# Substitutions in a nanobody directed at threonylcarbamoyl-AMP synthase

A phenylalanine in a loop of bacterial threonylcarbamoyl-AMP synthase was the most distinctive residue of the site examined here, which also took in a neighbouring helix and a second, lysine-bearing loop. All structures and outcomes came from computation, and none from measurement.

Target sequence: MSKAVVFQLDSDRPNLKRLQRVVDELNNGSVIVYPTDTLYGFGCDIAAHKAVDRIVSIKGFSEKHFMSFVCADLGQAAQYVNLDNHAFSILRRILPGPYTIILEANRAVPKVLLNKRKTIGIRIPDSPVARTLVETLGRPILSSSVSTPDGRNLVDPEEIYKLFGAQVDMILDQGIIAGESSTVLAYENQEWTVIREGKGPIDFL

Starting nanobody: QLQLVESGGGLVQAGGSMRLSCAASRNIEKTVMGWHRQAPGKQRELVAKIFKDMTWYADSVKGRFTISRDNTKNTVYLQMNSLKVEDTAVYYCAAFEGKIWYDYWGQGTQVTVSS

A model of the two together, with the target as the first chain:
């Protein structure tokens, strides 16, 4: 049984040369664990169908099984979701940031990734590592938080390796992170709904 | 809506074998299927899951239990071998539909392992 490669990261600055190796893994259909501005996440190229299936298998029956597209900016996100002017004006003020935004998906999103409401979650994290990976890859990363099946967030890469090292290909180790979940907002019928209040403030609503 | 109906439970002596079945009301090819169990006074726990050709087992049953499926019958099975008294529980079939991020549950079937 293959075990994940542990890839140590510089906590201060992204190293583009080293991160290119991670992008090569994503292009080859690898499943990774990587740090964000909120939690460690499982991640894969949205175009890598087998990798997407692996993440779905890992997250099945977990209490925290929500998945999102991690995008570089709202321009990239708009290729996959419908944004009206009202949504855009609010999102450009709070993103990048610790928010997951549930929006109506457009036809570019594979049907296998759509819920019954035809929506998908979008993240634009305030994370140089995550943004560099997505920018260099040129496509969104399908992502879901790393947690135990009962929903406890995992903040320590050593524990992540112990529990998930046989199920993923690479773990980007940026040390122990503080680990507060993103704020989840849904936008539907021109109305905002707070699904979960997390790290991102909601005073602007 | 997805409906799940379990069958195959009952009384078995320790060391014996039993096969549980779960009939689904529609196609399960793209659904994560799983078996959970709940012993008296304990929390429900995931025992095994299957998605396509990928399987996972709890450590307590690894090597003794096998999950499988027949997509033509929309049915999932749990083959339980070398049963122990501590395997006594109500066994629930469950389905996680990734598209809607939702769990569906059957009504459960009792498995009792006697010494």
């Amino acid at each position: 049984m293959s075990k994940a490669v542990v890839f140590q990261l510089d906590s201060d600055r992204p190293n583009l040369k080293r991160l290119q190796r991670v992008v090569d893994e994503l292009n080859n259909g690898s499943v990774i664990v990587y740090p964000t501005d909120t939690l460690y996440g499982f991640g894969c190229d949205i175009a890598a169908h087998k990798a997407v299936d692996r993440i779905v298998s890992i997250k099945g029956f977990s209490e925290k099984h929500f998945m999102s597209f991690v995008c570089a900016d709202l321009g990239q996100a708009a290729q996959y979701v419908n944004l009206d002017n009202h949504a855009f004006s609010i999102l450009r003020r709070i993103l990048p940031g610790p928010y997951t935004i549930i929006l109506e998906a457009n036809r570019a999103v594979p049907k296998v990734l759509l819920n019954k409401r035809k929506t998908i979650g979008i993240r634009i994290p305030d994370s140089p590592v995550a943004r560099t990976l997505v920018e260099t890859l040129g496509r969104p990363i399908l992502s879901s938080s790393v947690s135990t099946p009962d929903g406890r967030n995992l903040v320590d890469p050593e524990e992540i390796y112990k529990l998930f090292g046989a199920q993923v290909d690479m773990i980007l180790d940026q040390g122990i992170i503080a680990g507060e979940s993103s704020t989840v907002l849904a936008y539907e019928n021109q109305e905002w709904t707070v699904i979960r209040e997390g790290k991102g403030p909601i005073d602007f609503l | 809506q997805l409906q799940l109906v379990e069958s195959g439970g009952g009384l078995v002596q320790a060391g014996g074998s039993m096969r549980l079945s779960c009939a689904a009301s529609r196609n399960i090819e793209k659904t994560v299927m799983g078996w959970h169990r709940q012993a008296p006074g304990k929390q429900r726990e995931l025992v095994a899951k299957i998605f396509k050709d990928m399987t996972w087992y709890a450590d307590s049953v690894k090597g003794r239990f096998t999950i499988s499926r027949d997509n033509t019958k929309n049915t999932v099975y749990l083959q339980m071998n070398s049963l122990k008294v501590e395997d006594t529980a109500v066994y629930y079939c469950a389905a996680f539909e990734g598209k809607i991020w939702y769990d569906y549950w059957g009504q459960g079937t009792q498995v009792t392992v006697s010494s």

Residues were numbered sequentially along each chain, not by an antibody scheme. In the starting model, target F61 lay among binder V32, H36, L46, K49, A94, F96 and D103. CDR2 of the binder rested on the target helix around D53 and S57, while CDR3 reached target H65 and the stretch from V112 to K116. Each step made substitutions in the binder and was judged against the running best from which it was built.

## 1. W56T

Binder W56, in CDR2, had no persistent contact with the target. The threonine variant ranked lower than the starting design and was dropped. It could not be placed reliably on the target, which the contacts did not explain; the large ring may have supported the shape of CDR2.

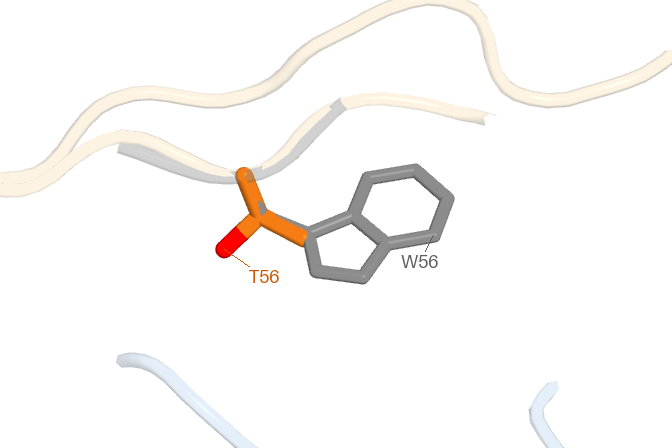
W56T laid onto the earlier pose, with the old side chain gray and the new one orange; target residues, blue in close-ups, were too distant to be drawn. In every panel, a dashed line is a polar contact in that particular model; only those that persist from model to model count as bonds in the text.

## 2. I100E

In CDR3, I100 lay against target N115 and K116. Glutamate was favored by the calculation, and the variant became the running best. E100 no longer touched N115, but it stayed against K116 and formed a hydrogen bond to its backbone. An acidic side chain probably suited this polar, positively charged spot better than a hydrocarbon.

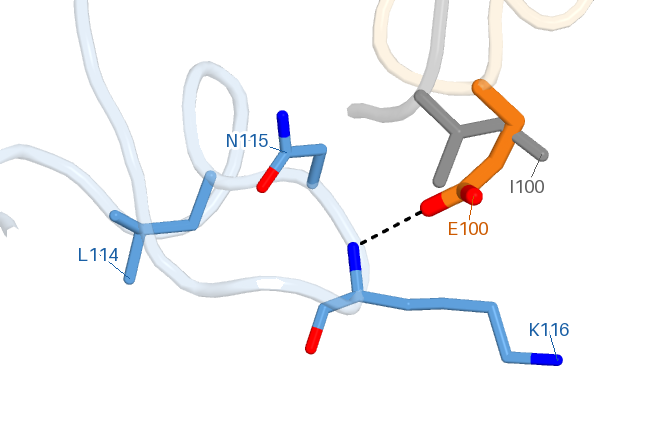
I100E with target L114, N115 and K116.

## 3. M54H

Binder M54 lay across D53, R54 and S57 of the target helix. With histidine there, the design was inferior by the score, so methionine stayed. H54 retained D53 and R54 but lost S57, suggesting that a rigid, polar ring followed the helix surface less well than a flexible, nonpolar chain.

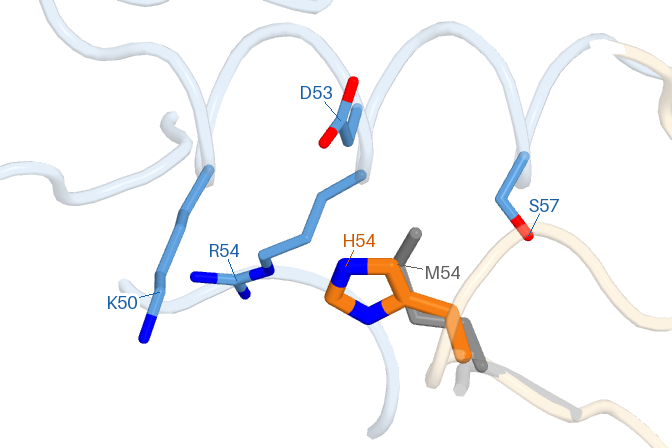
M54H with target K50, D53, R54 and S57.

## 4. F51Y and W101T

F51 in CDR2 contacted target D53, V56 and S57, and W101 in CDR3 rested on target H65 and F66. The double variant ranked far higher, and both substitutions were carried forward.

Y51 kept the same helix partners, T101 had no lasting contact, and binder E100 lost its hydrogen bond to target K116. These changes did not account for the gain. A hydroxyl may have suited the polar helix face, or removing the tryptophan may have let CDR3 settle, but neither substitution was tested alone.

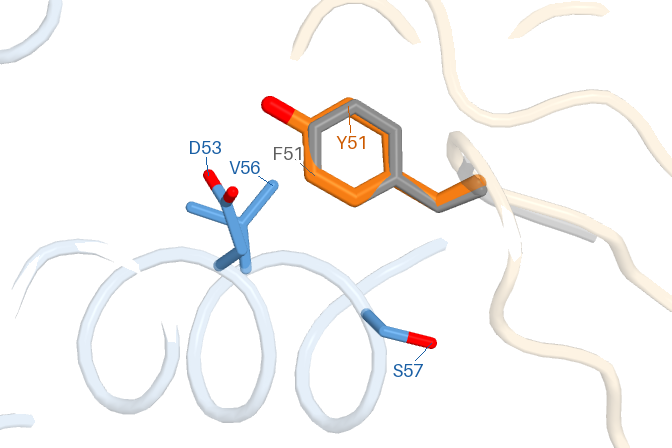
F51Y with target D53, V56 and S57.

## 5. K52N and A95I

Binder K52 formed a salt bridge with target D53, whereas A95 in CDR3 only grazed target F61. The pair was heavily disfavored by the calculation and was discarded. No dependable binding geometry emerged. Asparagine lacked the charge for the salt bridge, and isoleucine may have crowded the base of CDR3; either could have been responsible.

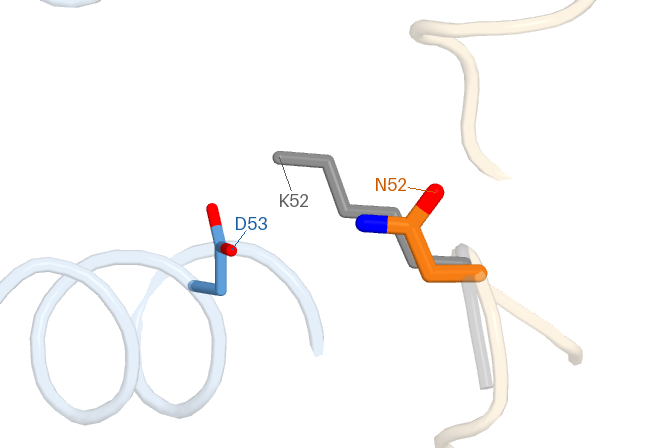
K52N laid onto the earlier pose, with target D53.

## 6. V32L and K99V

V32 in CDR1 touched target G60 and F61. K99 in CDR3 lay against target L114 and N115 and hydrogen-bonded to the L114 backbone. The variant was expected to be a much weaker binder, and the running best stood. Its position on the target was uncertain. Leucine may have been too long for the space beside F61, and valine could offer no side-chain hydrogen bond, but the two effects were not separated.

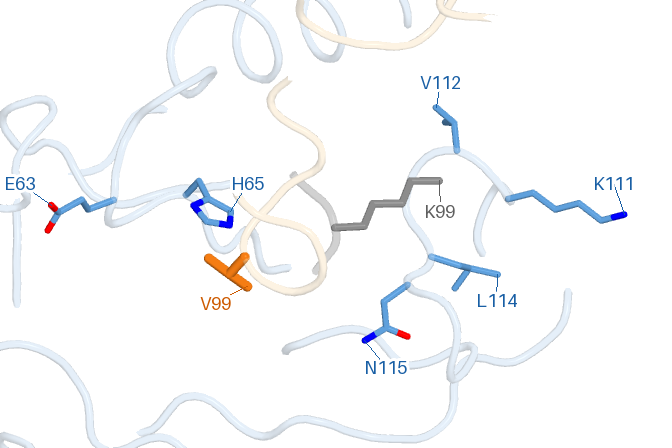
K99V laid onto the earlier pose, with target residues including K111, V112, L114 and N115.

## 7. A94F

Binder A94, at the start of CDR3, lined the pocket around target F61. Phenylalanine ranked far lower and was not kept. The model gave no trustworthy complex, plausibly because the added ring claimed space needed by the target's own phenylalanine.

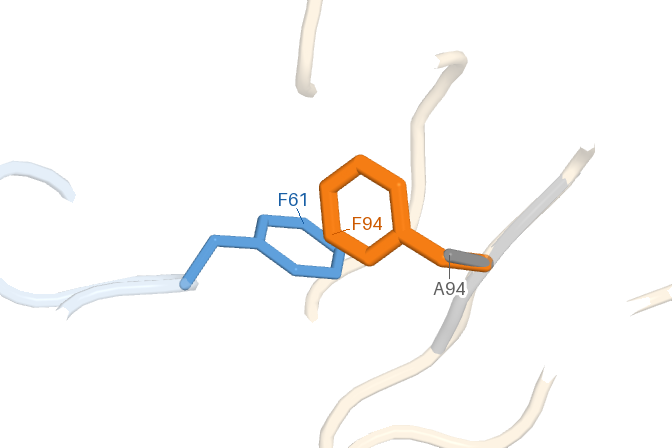
A94F laid onto the earlier pose, with target F61.

## 8. V32K

This step changed only binder V32, the neighbour of target G60 and F61. By the score, lysine was greatly inferior, and valine remained. The variant had no well-defined docking position. A long, charged side chain was probably costly to bury beside an aromatic ring, and excess length would also fit the result for the leucine-containing variant of step 6.

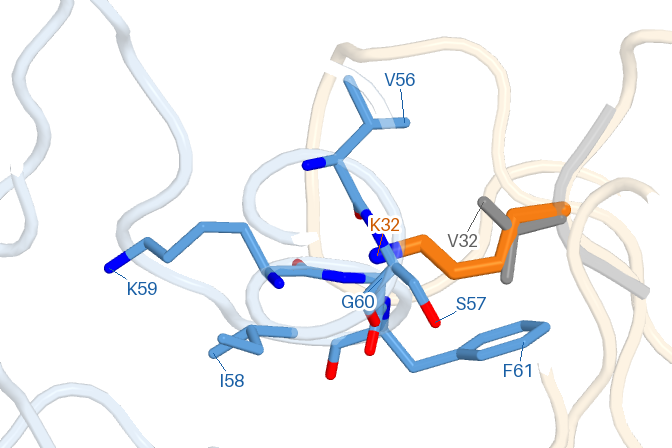
V32K laid onto the earlier pose, with target V56 through F61.

## 9. F96I

The ring of binder F96 spanned target G60, F61 and H65. The calculation strongly disfavored isoleucine, leaving the running best unchanged. I96 touched only F61, and contact with target N115 passed from binder K99 to E100. The shorter, branched side chain apparently could not cover the loop as a broad, flat ring did.

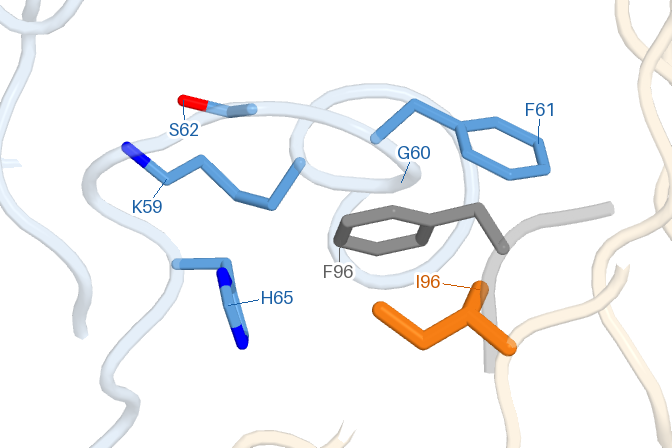
F96I with target K59, G60, F61, S62 and H65.

## 10. G34L

G34 in CDR1 made only marginal contact with target F61. Leucine at this position ranked far lower and was rejected. No reliable arrangement of the two chains was found. The absence of a side chain had probably left room for F61, which leucine then filled.

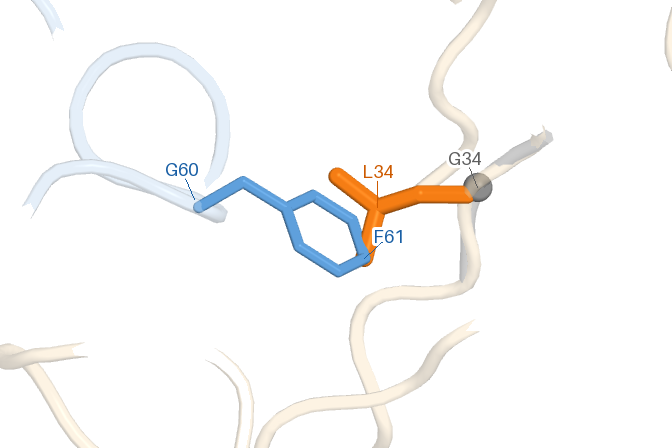
G34L laid onto the earlier pose, with target G60 and F61.

## 11. M54L

Binder M54, still resting on target D53, R54 and S57, was changed to leucine. This design was expected to be a stronger binder and became the running best. L54 held the same partners, while binder K99 lost contact with target N115. No new contact explained the gain, although leucine may have provided similar nonpolar packing with less flexibility to give up on binding.

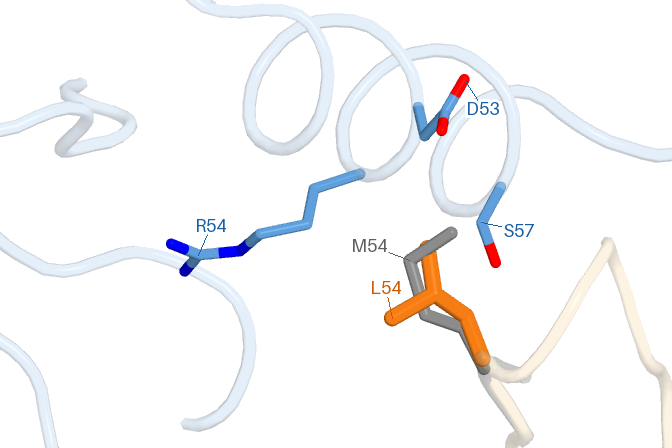
M54L with target D53, R54 and S57.

## 12. K30R and L54Y

K30 in CDR1 had no consistent target partner, and binder L54 covered target D53, R54 and S57. Together the substitutions were far inferior by the score, and neither was retained. R30 likewise found no partner, and Y54 touched the same residues as leucine, so the contacts left the loss unexplained.

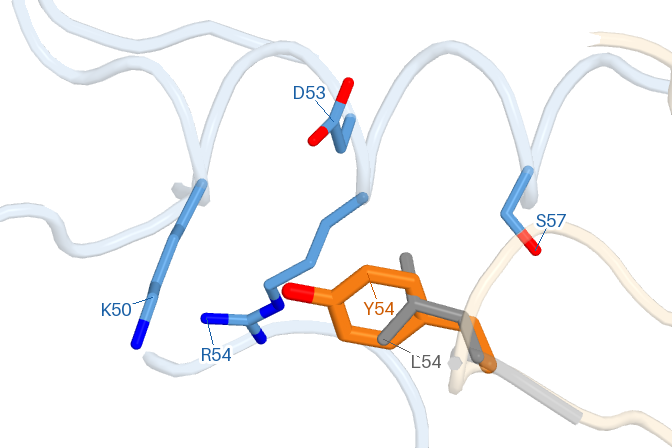
L54Y with target K50, D53, R54 and S57.

## 13. L54Y

Binder L54, on target D53, R54 and S57, was next replaced with binder K30 left intact. The variant ranked far lower and was set aside. Y54 kept the helix contacts and added a hydrogen bond to the backbone of target K50, and binder K99 regained target N115. Tyrosine alone thus sufficed for a large loss despite the added contacts, perhaps because its bulky ring fitted the helix poorly.

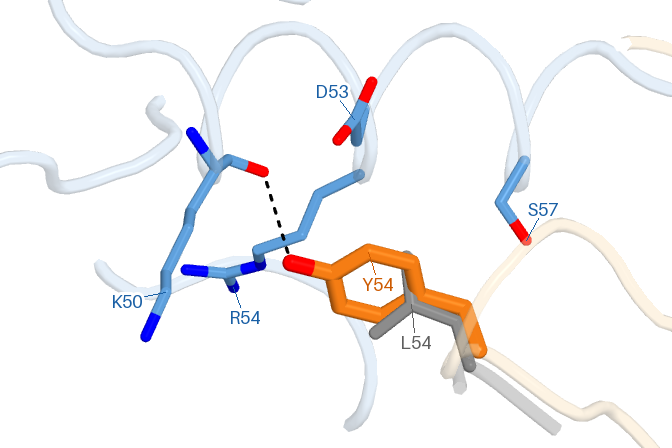
L54Y with target K50, D53, R54 and S57.

## 14. L54Y and K99F

Binder L54 sat on the target helix, while binder K99 now touched target L114 and hydrogen-bonded to the backbone of target K111. Replacing both was strongly disfavored by the calculation, and the running best held.

Y54 again bonded to the target K50 backbone, and binder Y51 gained a hydrogen bond to target D53. F99 exchanged the lysine's partners for target M67, L113 and N115. These new interactions evidently did not rescue the tyrosine design, and this step could not isolate the effect of F99.

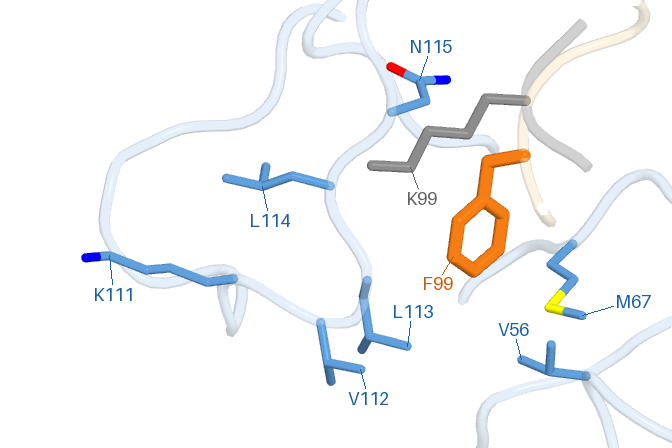
K99F with target V56, M67 and K111 through N115.

## 15. F96L

Leucine replaced binder F96, which contacted target G60, F61 and H65. The result was expected to be a far weaker binder, so phenylalanine was retained. The complex could not be modelled with confidence. Together with step 9, this suggested that hydrophobicity was insufficient here and that the size or flatness of the ring mattered.

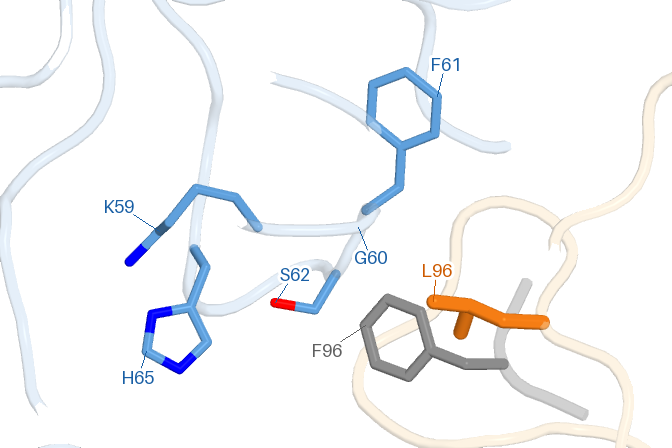
F96L laid onto the earlier pose, with target K59, G60, F61, S62 and H65.

## 16. K99F

Binder K99, which touched target L114 and bonded to the target K111 backbone, was substituted on its own. Phenylalanine proved far inferior by the score and was not adopted. F99 lay against target V56, M67, L113 and N115, and binder E100 recovered its hydrogen bond to target K116. The new hydrophobic packing apparently did not make up for losing the lysine's hydrogen bond, charge or flexibility.

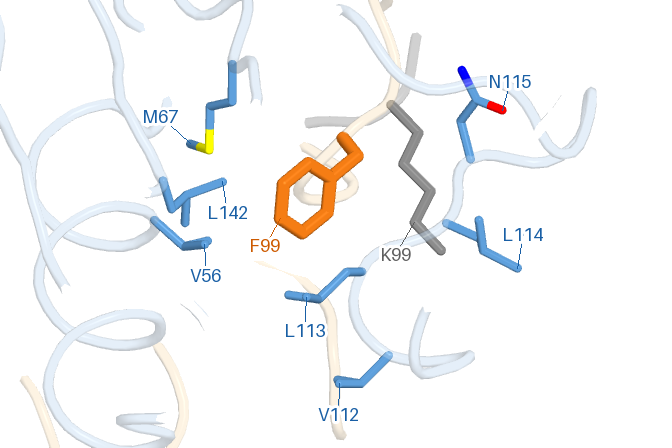
K99F with target residues including V56, M67, L113 and N115.

## 17. L54Q

Glutamine took the place of binder L54 over target D53, R54 and S57. It ranked far lower, and leucine stayed. The variant had no credible placement on the target. Because glutamine is close to methionine in size, polarity was a likelier cause than bulk, consistent with nonpolar, nonaromatic side chains faring best at this position.

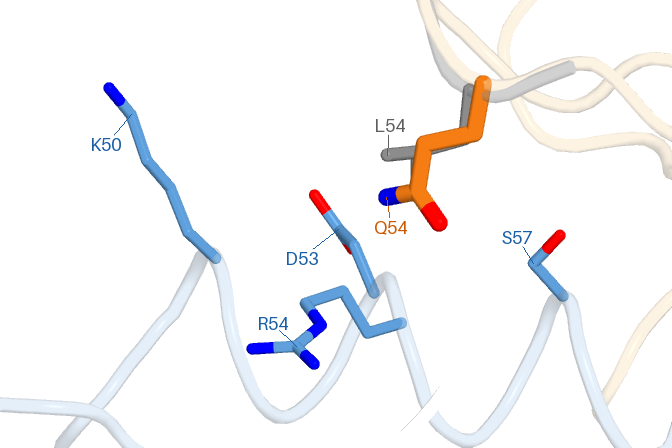
L54Q laid onto the earlier pose, with target K50, D53, R54 and S57.

## The final design and what the predictions favored

The overall best design was that of step 11. It carried F51Y, M54L, I100E and W101T, ranked far higher than the start, and had a confidently predicted interface.

Final nanobody: QLQLVESGGGLVQAGGSMRLSCAASRNIEKTVMGWHRQAPGKQRELVAKIYKDLTWYADSVKGRFTISRDNTKNTVYLQMNSLKVEDTAVYYCAAFEGKETYDYWGQGTQVTVSS

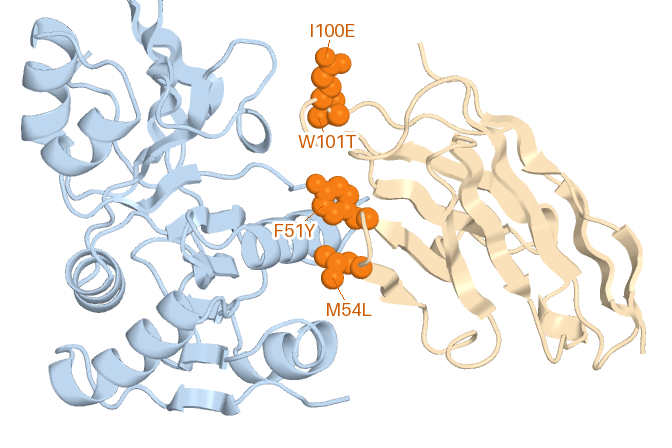
The whole final complex, with the target pale blue, the binder pale orange and the side chains that differed from the start as orange spheres.

The predictions favored an uncrowded pocket for target F61, with small residues at binder positions 34 and 94, a compact valine at 32, and an aromatic ring at 96 that also reached target G60 and H65. Binder H36, L46 and K49 completed the pocket, with K49 hydrogen-bonding to the backbone of target S57, I58 and G60, although these positions were never varied.

Along the target helix, the calculation preferred an aliphatic side chain at binder position 54, with leucine ahead of methionine. The best design also had Y51 on the helix, a K52 salt bridge to target D53, and the smaller T101 in CDR3, but these positions were changed only in pairs. Near target K111 to K116, charged residues were favored over the hydrophobic alternatives tried: lysine at binder position 99 and glutamate at 100. Tryptophan was preferred to threonine at binder position 56 and touched target Q167 in the final model.

The predictions argued against adding bulk or charge to the small pocket residues, exchanging binder F96 for an aliphatic residue, and placing a polar or aromatic side chain at binder position 54. They also argued against choosing a substitution merely for its extra hydrogen bonds or packing, since L54Y and K99F each added contacts and ranked far lower.